# Side-chain swaps in an antibody against a NifU family protein

The target was a SUF system NifU family Fe-S cluster assembly protein from Microbacteriaceae.

Target sequence: MSGLDDLYRELILDHSRDPQGKGDPSAEAHSHHELNPSCGDEITMGATVDESGEIASLHWEGQGCSISMASASVMSDLLAGATRDDALARIDEFREMLRSRGSIEPSERLEDAAAFQGVAKYVMRIKCAMLGWVALEACLKESAAA

Starting antibody Fv, numbered sequentially along each chain (H: heavy, L: light): VH: EVQLEQSGAELMKPGASVKISCKATGYDIISNFMEWIKQRPGHSLEWIGEILVIFDETYYNEKVKGKVTFTADASSNTAYMQLSSLTSEDSAVYYCARVDYDDTYWGQGTTLTVSS VL: DIELTQSPATLSVTPGDSVSLSCRASQSVSNYLHWYQQKSHESPRLLIKYASTLQSGIPSRFSGSGSGTDFTLSINSVETEDFGVYFCQQDDSWPVTFGGGTKLDIK

Here is the predicted structure of the unmutated complex.
């Protein structure tokens, strides 16, 4: 795949223009801030996991490139309402897809997030694509410790 | 077959502006990054920046902010770099390139000479 | 900015010699270090990507090693077509940076 596919291009564009899950993270039970120091992209993620182990709500805000924002939006759609353990597993699958640099077929469990496979060929953009996912991972791990 | 064909050599006077083109064949620039690199005679390569055409997002080396503007025309599959307020320090060969994990393609270079 | 320091600046050799070119980064770049060859009046040509992976179409006499801050490009049995300038380049962090180059000359 040579960069962004036409289908995935439209998906990423739509999410960058109308980001899902964007909102005030400070109202959530656990929040974490992540920064990409190379370009100044930053995201603060907030998440609340209920007693059944499901993500009851998540909200994030931040600023950055369209890839960072679209990735956080796609993640929000994918993982809202998932169990903590399933969300953590899918974060690992997303990370593995990006680390493969486009050599691995993405898990079907990634759904629309598979659109970011083409980004993995641009090493510096892996950090952009991972930013929100790393922030949510931190929230979910903290919630498990409680 | 991927190829990047740049516009021809330019001889310019100080204070002018110039626009260098990079026409791609064999792939669609809108879905990819385009890199721009400068090389002054006897010097190393200097990364100028990149454009992600789909979002019209440009990323410039801090050393060239205010000097350089990247644009692209998806319909002609051509990327552009404009340099403004030319000085002798802008005399160099300029390259466009597409670089990803699997493949690297460079344009042939465009020589810019800025002379009184 | 990550500074890449190449040594030596110039290396004079006879065809058939084996050589090693050094690149040192001012901070870790993991394995995001690449080697280019540039002959006079030509575009740079990628030789080695990600520290040690040989680019398709490059002769096997070229090899790369290292990680973190210290990297080496090796040319086993230099040929006359190998004379030119060699650059290392990192893309671990913005801005992308290149080393100052090593010129490989005929003795």
């Amino acid at each position: 795949m040579s960069g962004l596919d036409d289908l995935y291009r439209e998906l990423i564009l739509d999410h960058s223009r109308d980001p899902q899950g964007k909102g005030d993270p400070s109202a959530e039970a656990h929040s974490h801030h992540e920064l990409n120091p190379s370009c100044g992209d930053e995201i603060t993620m907030g998440a609340t996991v209920d007693e059944s182990g499901e993500i009851a709500s998540l909200h994030w805000e931040g600023q950055g490139c369209s890839i960072s924002m679209a990735s956080a939006s796609v993640m929000s759609d994918l993982l809202a309402g998932a169990t903590r353990d399933d969300a953590l597993a899918r974060i690992d699958e997303f990370r593995e897809m990006l680390r493969s640099r486009g050599s691995i077929e993405p898990s079907e469990r990634l759904e629309d997030a598979a659109a970011f496979q083409g980004v993995a060929k641009y090493v510096m953009r892996i950090k952009c694509a991972m930013l929100g996912w790393v922030a949510l991972e931190a929230c979910l791990k903290e919630s498990a410790a409680a | 077959e991927v190829q990047l064909e740049q516009s021809g050599a330019e001889l310019m006077k100080p204070g002018a502006s110039v626009k260098i083109s990079c026409k791609a064949t064999g792939y669609d620039i809108i879905s990819n990054f385009m890199e721009w690199i400068k090389q002054r005679p006897g010097h190393s390569l200097e990364w100028i920046g990149e454009i992600l055409v789909i979002f019209d997002e440009t990323y410039y080396n801090e050393k060239v902010k205010g000097k350089v503007t990247f644009t692209a025309d998806a319909s002609s599959n051509t990327a552009y770099m404009q340099l403004s307020s030319l000085t002798s320090e802008d005399s160099a060969v300029y390259y466009c390139a597409r670089v990803d994990y699997d493949d690297t393609y460079w344009g042939q270079g465009t020589t810019l000479t800025v002379s009184s | 900015d990550i500074e890449l320091t190449q040594s030596p600046a110039t290396l004079s050799v006879t065809p058939g010699d084996s050589v090693s070119l050094s690149c040192r980064a001012s901070q870790s770049v993991s394995n995001y270090l690449h080697w280019y060859q540039q002959k006079s009046h030509e575009s740079p040509r990628l030789l080695i990507k990600y520290a040690s992976t040989l680019q398709s179409g490059i002769p096997s006499r070229f090899s790369g090693s290292g990680s973190g801050t210290d990297f080496t490009l090796s040319i086993n049995s230099v040929e006359t077509e190998d004379f030119g300038v060699y650059f290392c380049q990192q893309d671990d962090s913005w801005p992308v940076t290149f080393g100052g180059g090593t010129k490989l000359d005929i003795k």

All structures and changes in binding described here were predicted, and none was measured.

## H:Ile54Pro

The first mutant swapped H:Ile54 in CDR-H2, which lay against the target's Arg9, for proline. Predicted affinity increased sharply, making this the best design so far.

The proline touched both Leu4 and Arg9 of the target and made a backbone hydrogen bond to Arg9. Nearby, H:Phe55 gained contact with target Leu4, and H:Leu52 shifted from target Ile67 to Arg125, although H:Ser31 lost its hydrogen bond to Arg9. Proline restricts the backbone, so it may have held the loop in a shape that suited this surface.

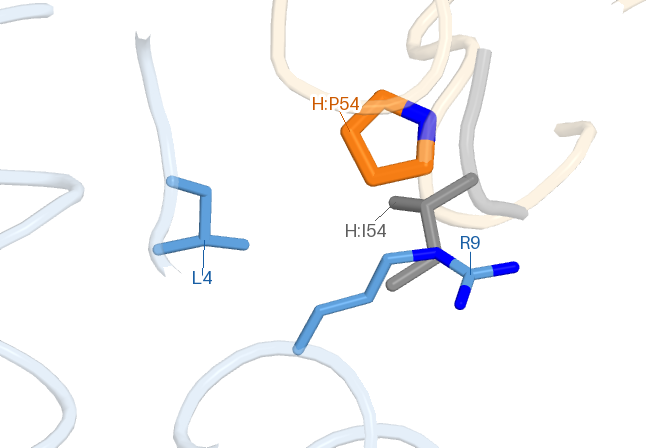
H:Ile54Pro beside target Leu4 and Arg9, with the old side chain in gray, the new one in orange and the target's residues in blue. Throughout, dashed lines are the polar contacts of just the one model drawn; a bond that most other predictions lack is treated as absent in the text.

## H:Leu52Phe

H:Leu52, also in CDR-H2, now rested against target Arg125. With phenylalanine in its place, computed binding went down, and the leucine stayed.

The ring reached target Leu4 and Ile67 but left Arg125. Those hydrophobic partners look suitable on paper, so the loss may mean that the Arg125 contact mattered more, or that the larger ring fitted awkwardly.

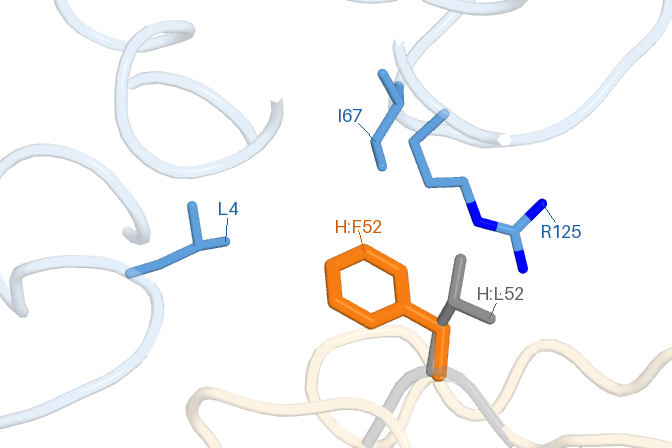
H:Leu52Phe with target Leu4, Ile67 and Arg125.

## H:Tyr59Ile

At the end of CDR-H2, H:Tyr59 touched target Cys65 and Arg125. Swapping it for isoleucine left predicted affinity about the same, and the swap was not kept.

Isoleucine only grazed Arg125, while L:Trp94 picked up contacts with target Arg125 and Cys128. Either the tyrosine contributed little, or the tryptophan made up for its absence.

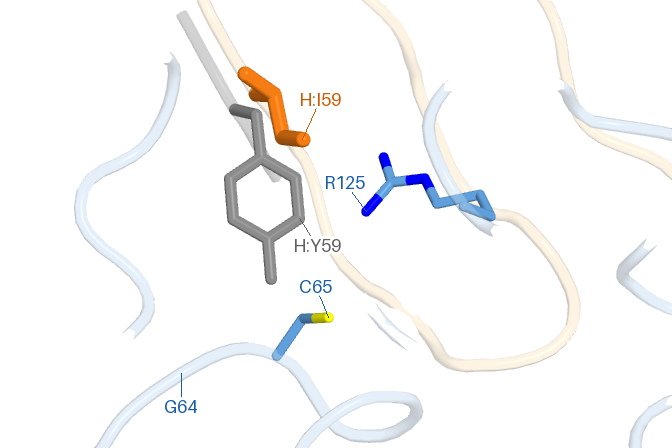
H:Tyr59Ile near target Gly64, Cys65 and Arg125.

## L:Trp94Phe/L:Val96Tyr

This mutant changed two CDR-L3 residues. L:Trp94 sat against target Ser38 and Cys39, whereas L:Val96 had no consistent contact with the target. Computed binding went up, and the pair joined H:Pro54 in the best design so far.

L:Phe94 made a backbone-to-backbone hydrogen bond with target Ser38 and touched Cys39 and Met124. L:Tyr96 also reached Met124. Methionine's flexible, sulfur-containing side chain sits well against aromatic rings, which could explain the gain, but neither swap was tested alone.

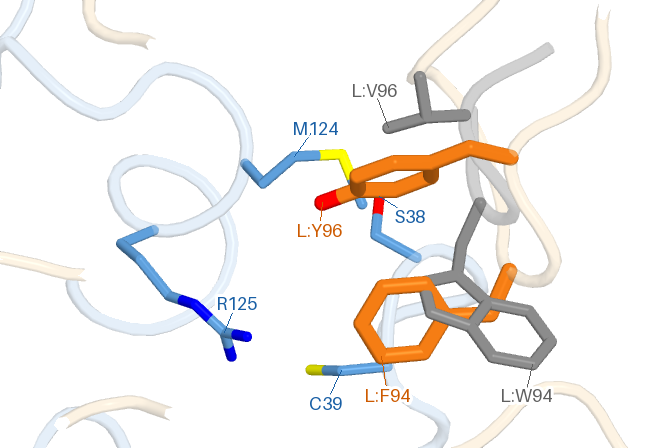
L:Trp94Phe/L:Val96Tyr with target Ser38, Cys39, Met124 and Arg125.

## H:Phe33Asn/H:Phe55Val

H:Phe33 in CDR-H1 lay against target Tyr122 and Arg125. H:Phe55 in CDR-H2 covered target Leu4, Ile12, Leu13, Ser66 and Ile67. Replacing them with asparagine and valine was expected to reduce affinity greatly, and the mutant was dropped.

The model could not place this antibody on the target with confidence, so its contacts cannot be described. Losing two broad nonpolar rings plausibly removed much of what anchored the heavy chain, though the share of each swap is unknown.

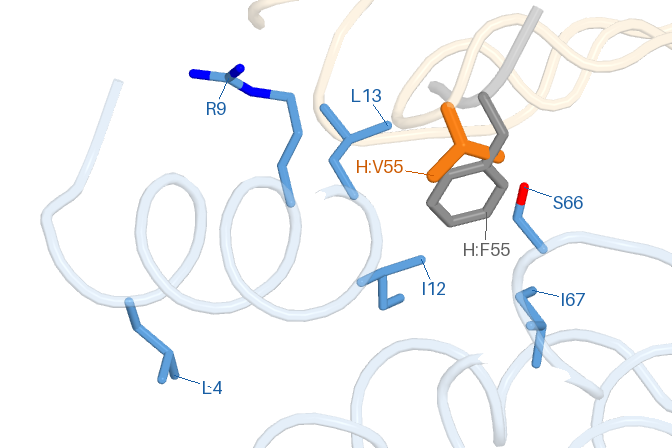
H:Phe55Val with target Leu4, Arg9, Ile12, Leu13, Ser66 and Ile67.

## H:Asn32Tyr

H:Asn32 in CDR-H1 formed a hydrogen bond with target Tyr122. Tyrosine at this position increased predicted affinity and was carried into the best design so far.

The new residue lay along target Ser2 and Gly3 and hydrogen-bonded to their backbone. Tyr122 gained a hydrogen bond from the backbone of H:Phe33, and H:Phe55 added contact with target Arg9. Small residues leave their backbone accessible, so the target's N-terminus probably suited a side chain offering both a flat face and a hydroxyl.

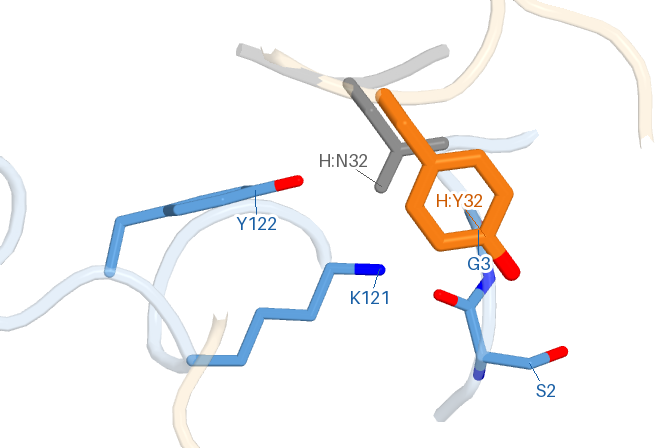
H:Asn32Tyr with target Ser2, Gly3, Lys121 and Tyr122.

## H:Phe33Trp/L:Phe94Trp

Here two phenylalanines became tryptophans. H:Phe33 touched target Tyr122 and Arg125, with its backbone bonded to Tyr122. L:Phe94 touched target Cys39 and Met124, with its backbone bonded to Ser38. Computed binding fell steeply, so both phenylalanines remained.

The tryptophans kept those interactions and added more, H:Trp33 with target Ile67 and L:Trp94 with Ser38 and Arg125, while H:Phe55 lost Arg9. These contacts do not explain so large a drop. Crowding around Arg125, which both bulky rings touched, is one possibility.

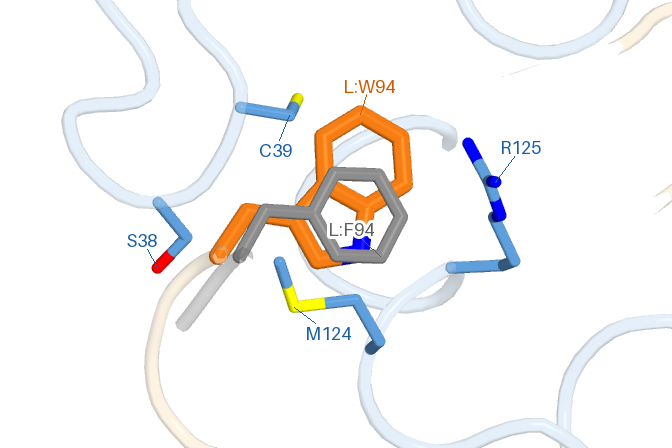
L:Phe94Trp with target Ser38, Cys39, Met124 and Arg125.

## H:Asp100Glu/L:Tyr50Arg

H:Asp100 in CDR-H3 sat against target Lys121 and Tyr122, and L:Tyr50 in CDR-L2 against target Val123. The swaps to glutamate and arginine were together expected to reduce affinity, and neither was kept.

Glutamate retained the same partners, but arginine found no lasting contact. Trading a ring beside a nonpolar valine for a flexible, charged side chain is a likely cost, although the longer acid could also have contributed.

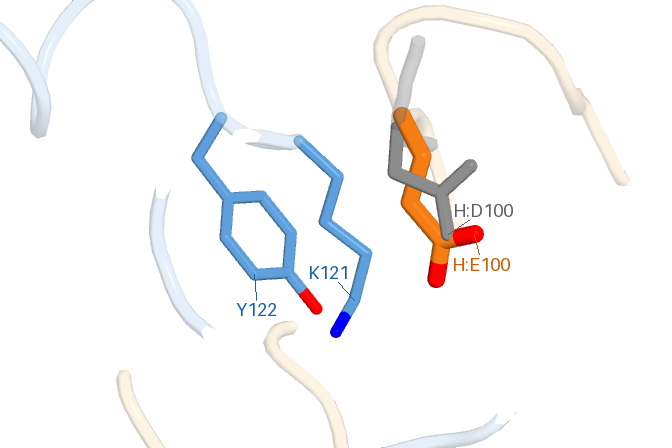
H:Asp100Glu beside target Lys121 and Tyr122.

## L:Ser93Ala

L:Ser93 in CDR-L3 touched target Ser38. Removing its hydroxyl with a swap to alanine made little difference to computed binding, and the best design so far was unchanged.

Alanine still touched Ser38, while H:Tyr32 lost some contact with target Ser2. The hydroxyl at L:93 apparently added little.

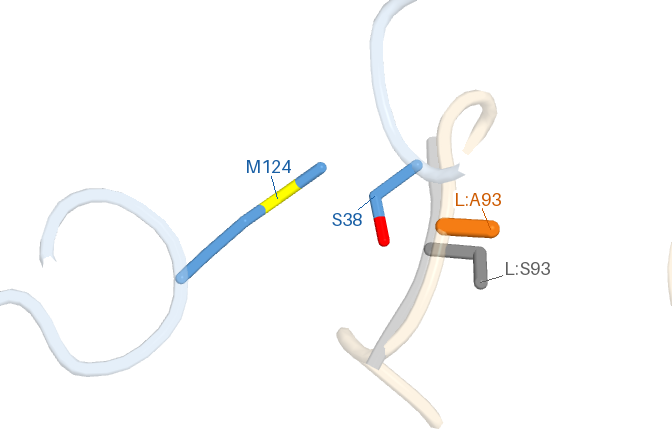
L:Ser93Ala near target Ser38 and Met124.

## L:Ser93Thr

The same serine, next to target Ser38, was then swapped for threonine. Predicted affinity held roughly steady, and serine was retained.

Threonine kept the Ser38 contact, and elsewhere H:Tyr101 gained a hydrogen bond to target Arg101 without a clear benefit. Together with the alanine result, this suggested that the position tolerates different small side chains.

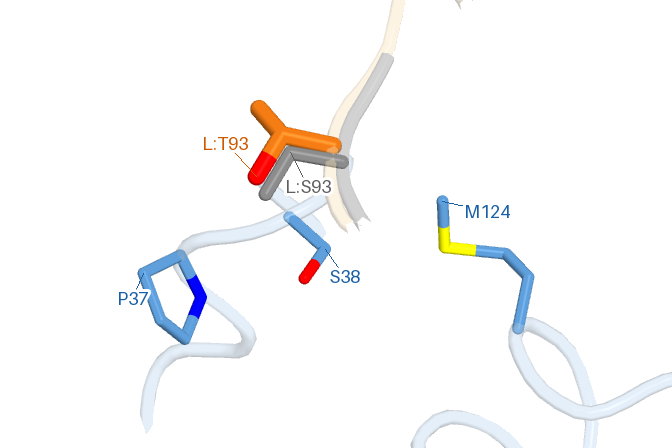
L:Ser93Thr near target Pro37, Ser38 and Met124.

## H:Ser31Asp

H:Ser31 in CDR-H1 touched target Gly3 and hydrogen-bonded to the backbone of Leu4 through both its own backbone and its hydroxyl. With aspartate there, predicted affinity decreased, and the swap was discarded.

Aspartate formed a salt bridge with target Arg9, but it also came close to the negatively charged Asp6 and lost the side-chain bond to Leu4. The repulsion and the missing hydrogen bond probably outweighed the new ion pair.

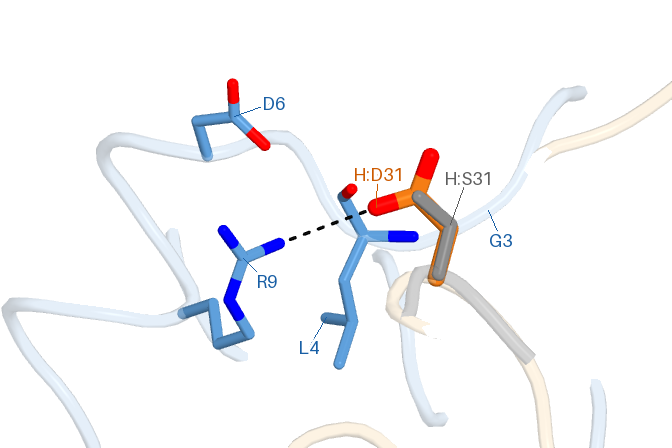
H:Ser31Asp with target Gly3, Leu4, Asp6 and Arg9.

## H:Leu52Ile/L:Tyr32Phe

This mutant paired two conservative swaps, at H:Leu52 against target Arg125 and at L:Tyr32 in CDR-L1 against target Val123. Computed binding went down, and both original residues stayed.

Phenylalanine preserved the Val123 contact, whereas isoleucine only brushed Arg125. As with H:Leu52Phe, weaker contact with that arginine accompanied the loss. Leucine's shape may therefore matter, though an effect of the missing tyrosine hydroxyl cannot be excluded.

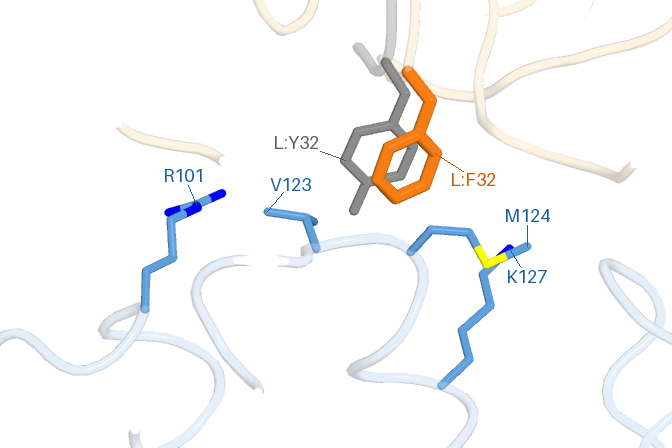
L:Tyr32Phe with target Arg101, Val123, Met124 and Lys127.

## H:Leu52Tyr/H:Tyr101Gln

H:Leu52, the neighbor of target Arg125, was swapped along with H:Tyr101 in CDR-H3, which lay against target Arg101 and Lys121 and shared a backbone hydrogen bond with Lys121. The combination was expected to reduce affinity severely and was set aside.

H:Tyr52 touched target Ile67 instead of Arg125. Glutamine still touched Arg101 and Lys121, but bonded to the backbone of Arg101 rather than Lys121. H:Ser31 and H:Tyr32 also lost part of their hold on the target's N-terminus. The disruption thus spread beyond the swapped sites, and either swap could have caused it.

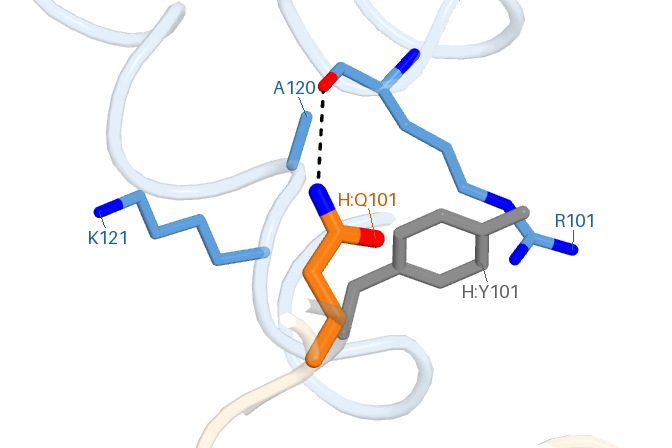
H:Tyr101Gln with target Arg101, Ala120 and Lys121.

## H:Phe33Leu/H:Phe55Asn

H:Phe33 lay against target Tyr122 and Arg125, and H:Phe55 spanned target Leu4, Arg9, Ile12, Leu13, Ser66 and Ile67. When they became leucine and asparagine, predicted affinity decreased, and the mutant was not kept.

Leucine held on to Tyr122 but lost Arg125. Asparagine touched only Ile12 and hydrogen-bonded to Ser66. Neighbors added contacts, including H:Leu52 with target Ile67 and H:Pro54 with target Tyr8, but these apparently did not replace the rings. A small polar amide is a poor cover for such a hydrophobic patch, although its effect was not isolated.

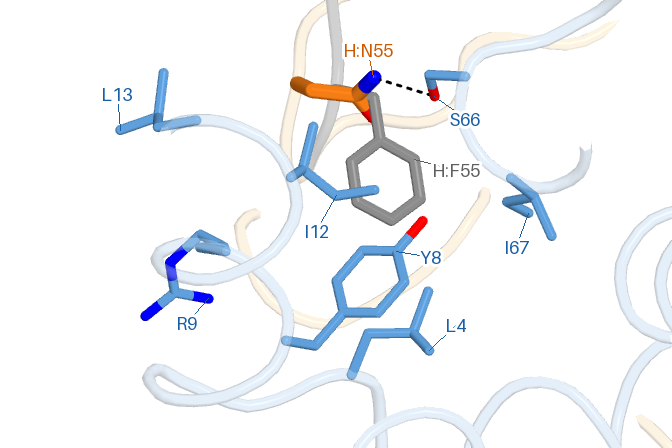
H:Phe55Asn with target Leu4, Tyr8, Arg9, Ile12, Leu13, Ser66 and Ile67.

## The final design and what the target favors

The best design overall carried H:Asn32Tyr/H:Ile54Pro/L:Trp94Phe/L:Val96Tyr. Its predicted affinity was far higher than that of the starting antibody, and its interface was modelled with confidence.

Final sequence: VH: EVQLEQSGAELMKPGASVKISCKATGYDIISYFMEWIKQRPGHSLEWIGEILVPFDETYYNEKVKGKVTFTADASSNTAYMQLSSLTSEDSAVYYCARVDYDDTYWGQGTTLTVSS VL: DIELTQSPATLSVTPGDSVSLSCRASQSVSNYLHWYQQKSHESPRLLIKYASTLQSGIPSRFSGSGSGTDFTLSINSVETEDFGVYFCQQDDSFPYTFGGGTKLDIK

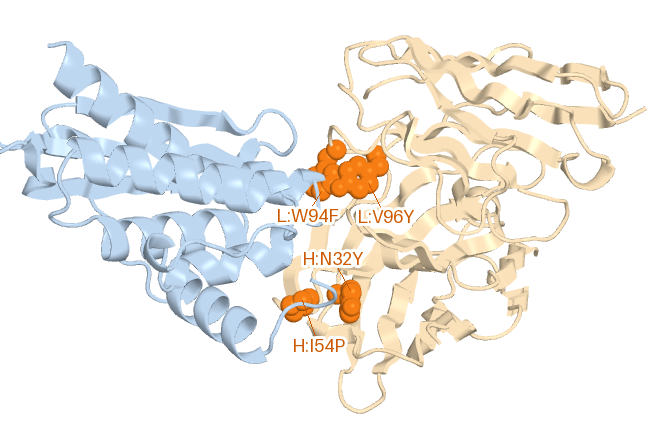
The whole final complex, with the target in pale blue, the antibody in pale orange and the side chains that differ from the start as orange spheres.

The predictions favored proline at H:54 beside target Leu4 and Arg9, with phenylalanine at H:55 over the hydrophobic patch around Ile12, Leu13 and Ile67. Along the target's N-terminal backbone, they favored neutral hydrogen-bonding side chains, namely H:Ser31 and H:Tyr32.

Around target Tyr122 and Arg125, the preferred residues were H:Phe33 and H:Leu52, supported by an untested salt bridge from H:Glu50 to Arg125. Target Met124 was best served by L:Phe94 and L:Tyr96 together. H:Tyr101 against target Arg101 and Lys121, and L:Tyr50 against Val123, also appeared worth keeping, though both were changed only in double mutants. H:59 and L:93 tolerated the swaps tried.

The predictions argued against an acid at H:31 near target Asp6, against replacements for H:Leu52 that lose touch with Arg125, and against shrinking H:Phe33 and H:Phe55 together or enlarging H:Phe33 and L:Phe94 together. Rings of the right size and well-placed backbone hydrogen bonds were favored over added bulk or charge.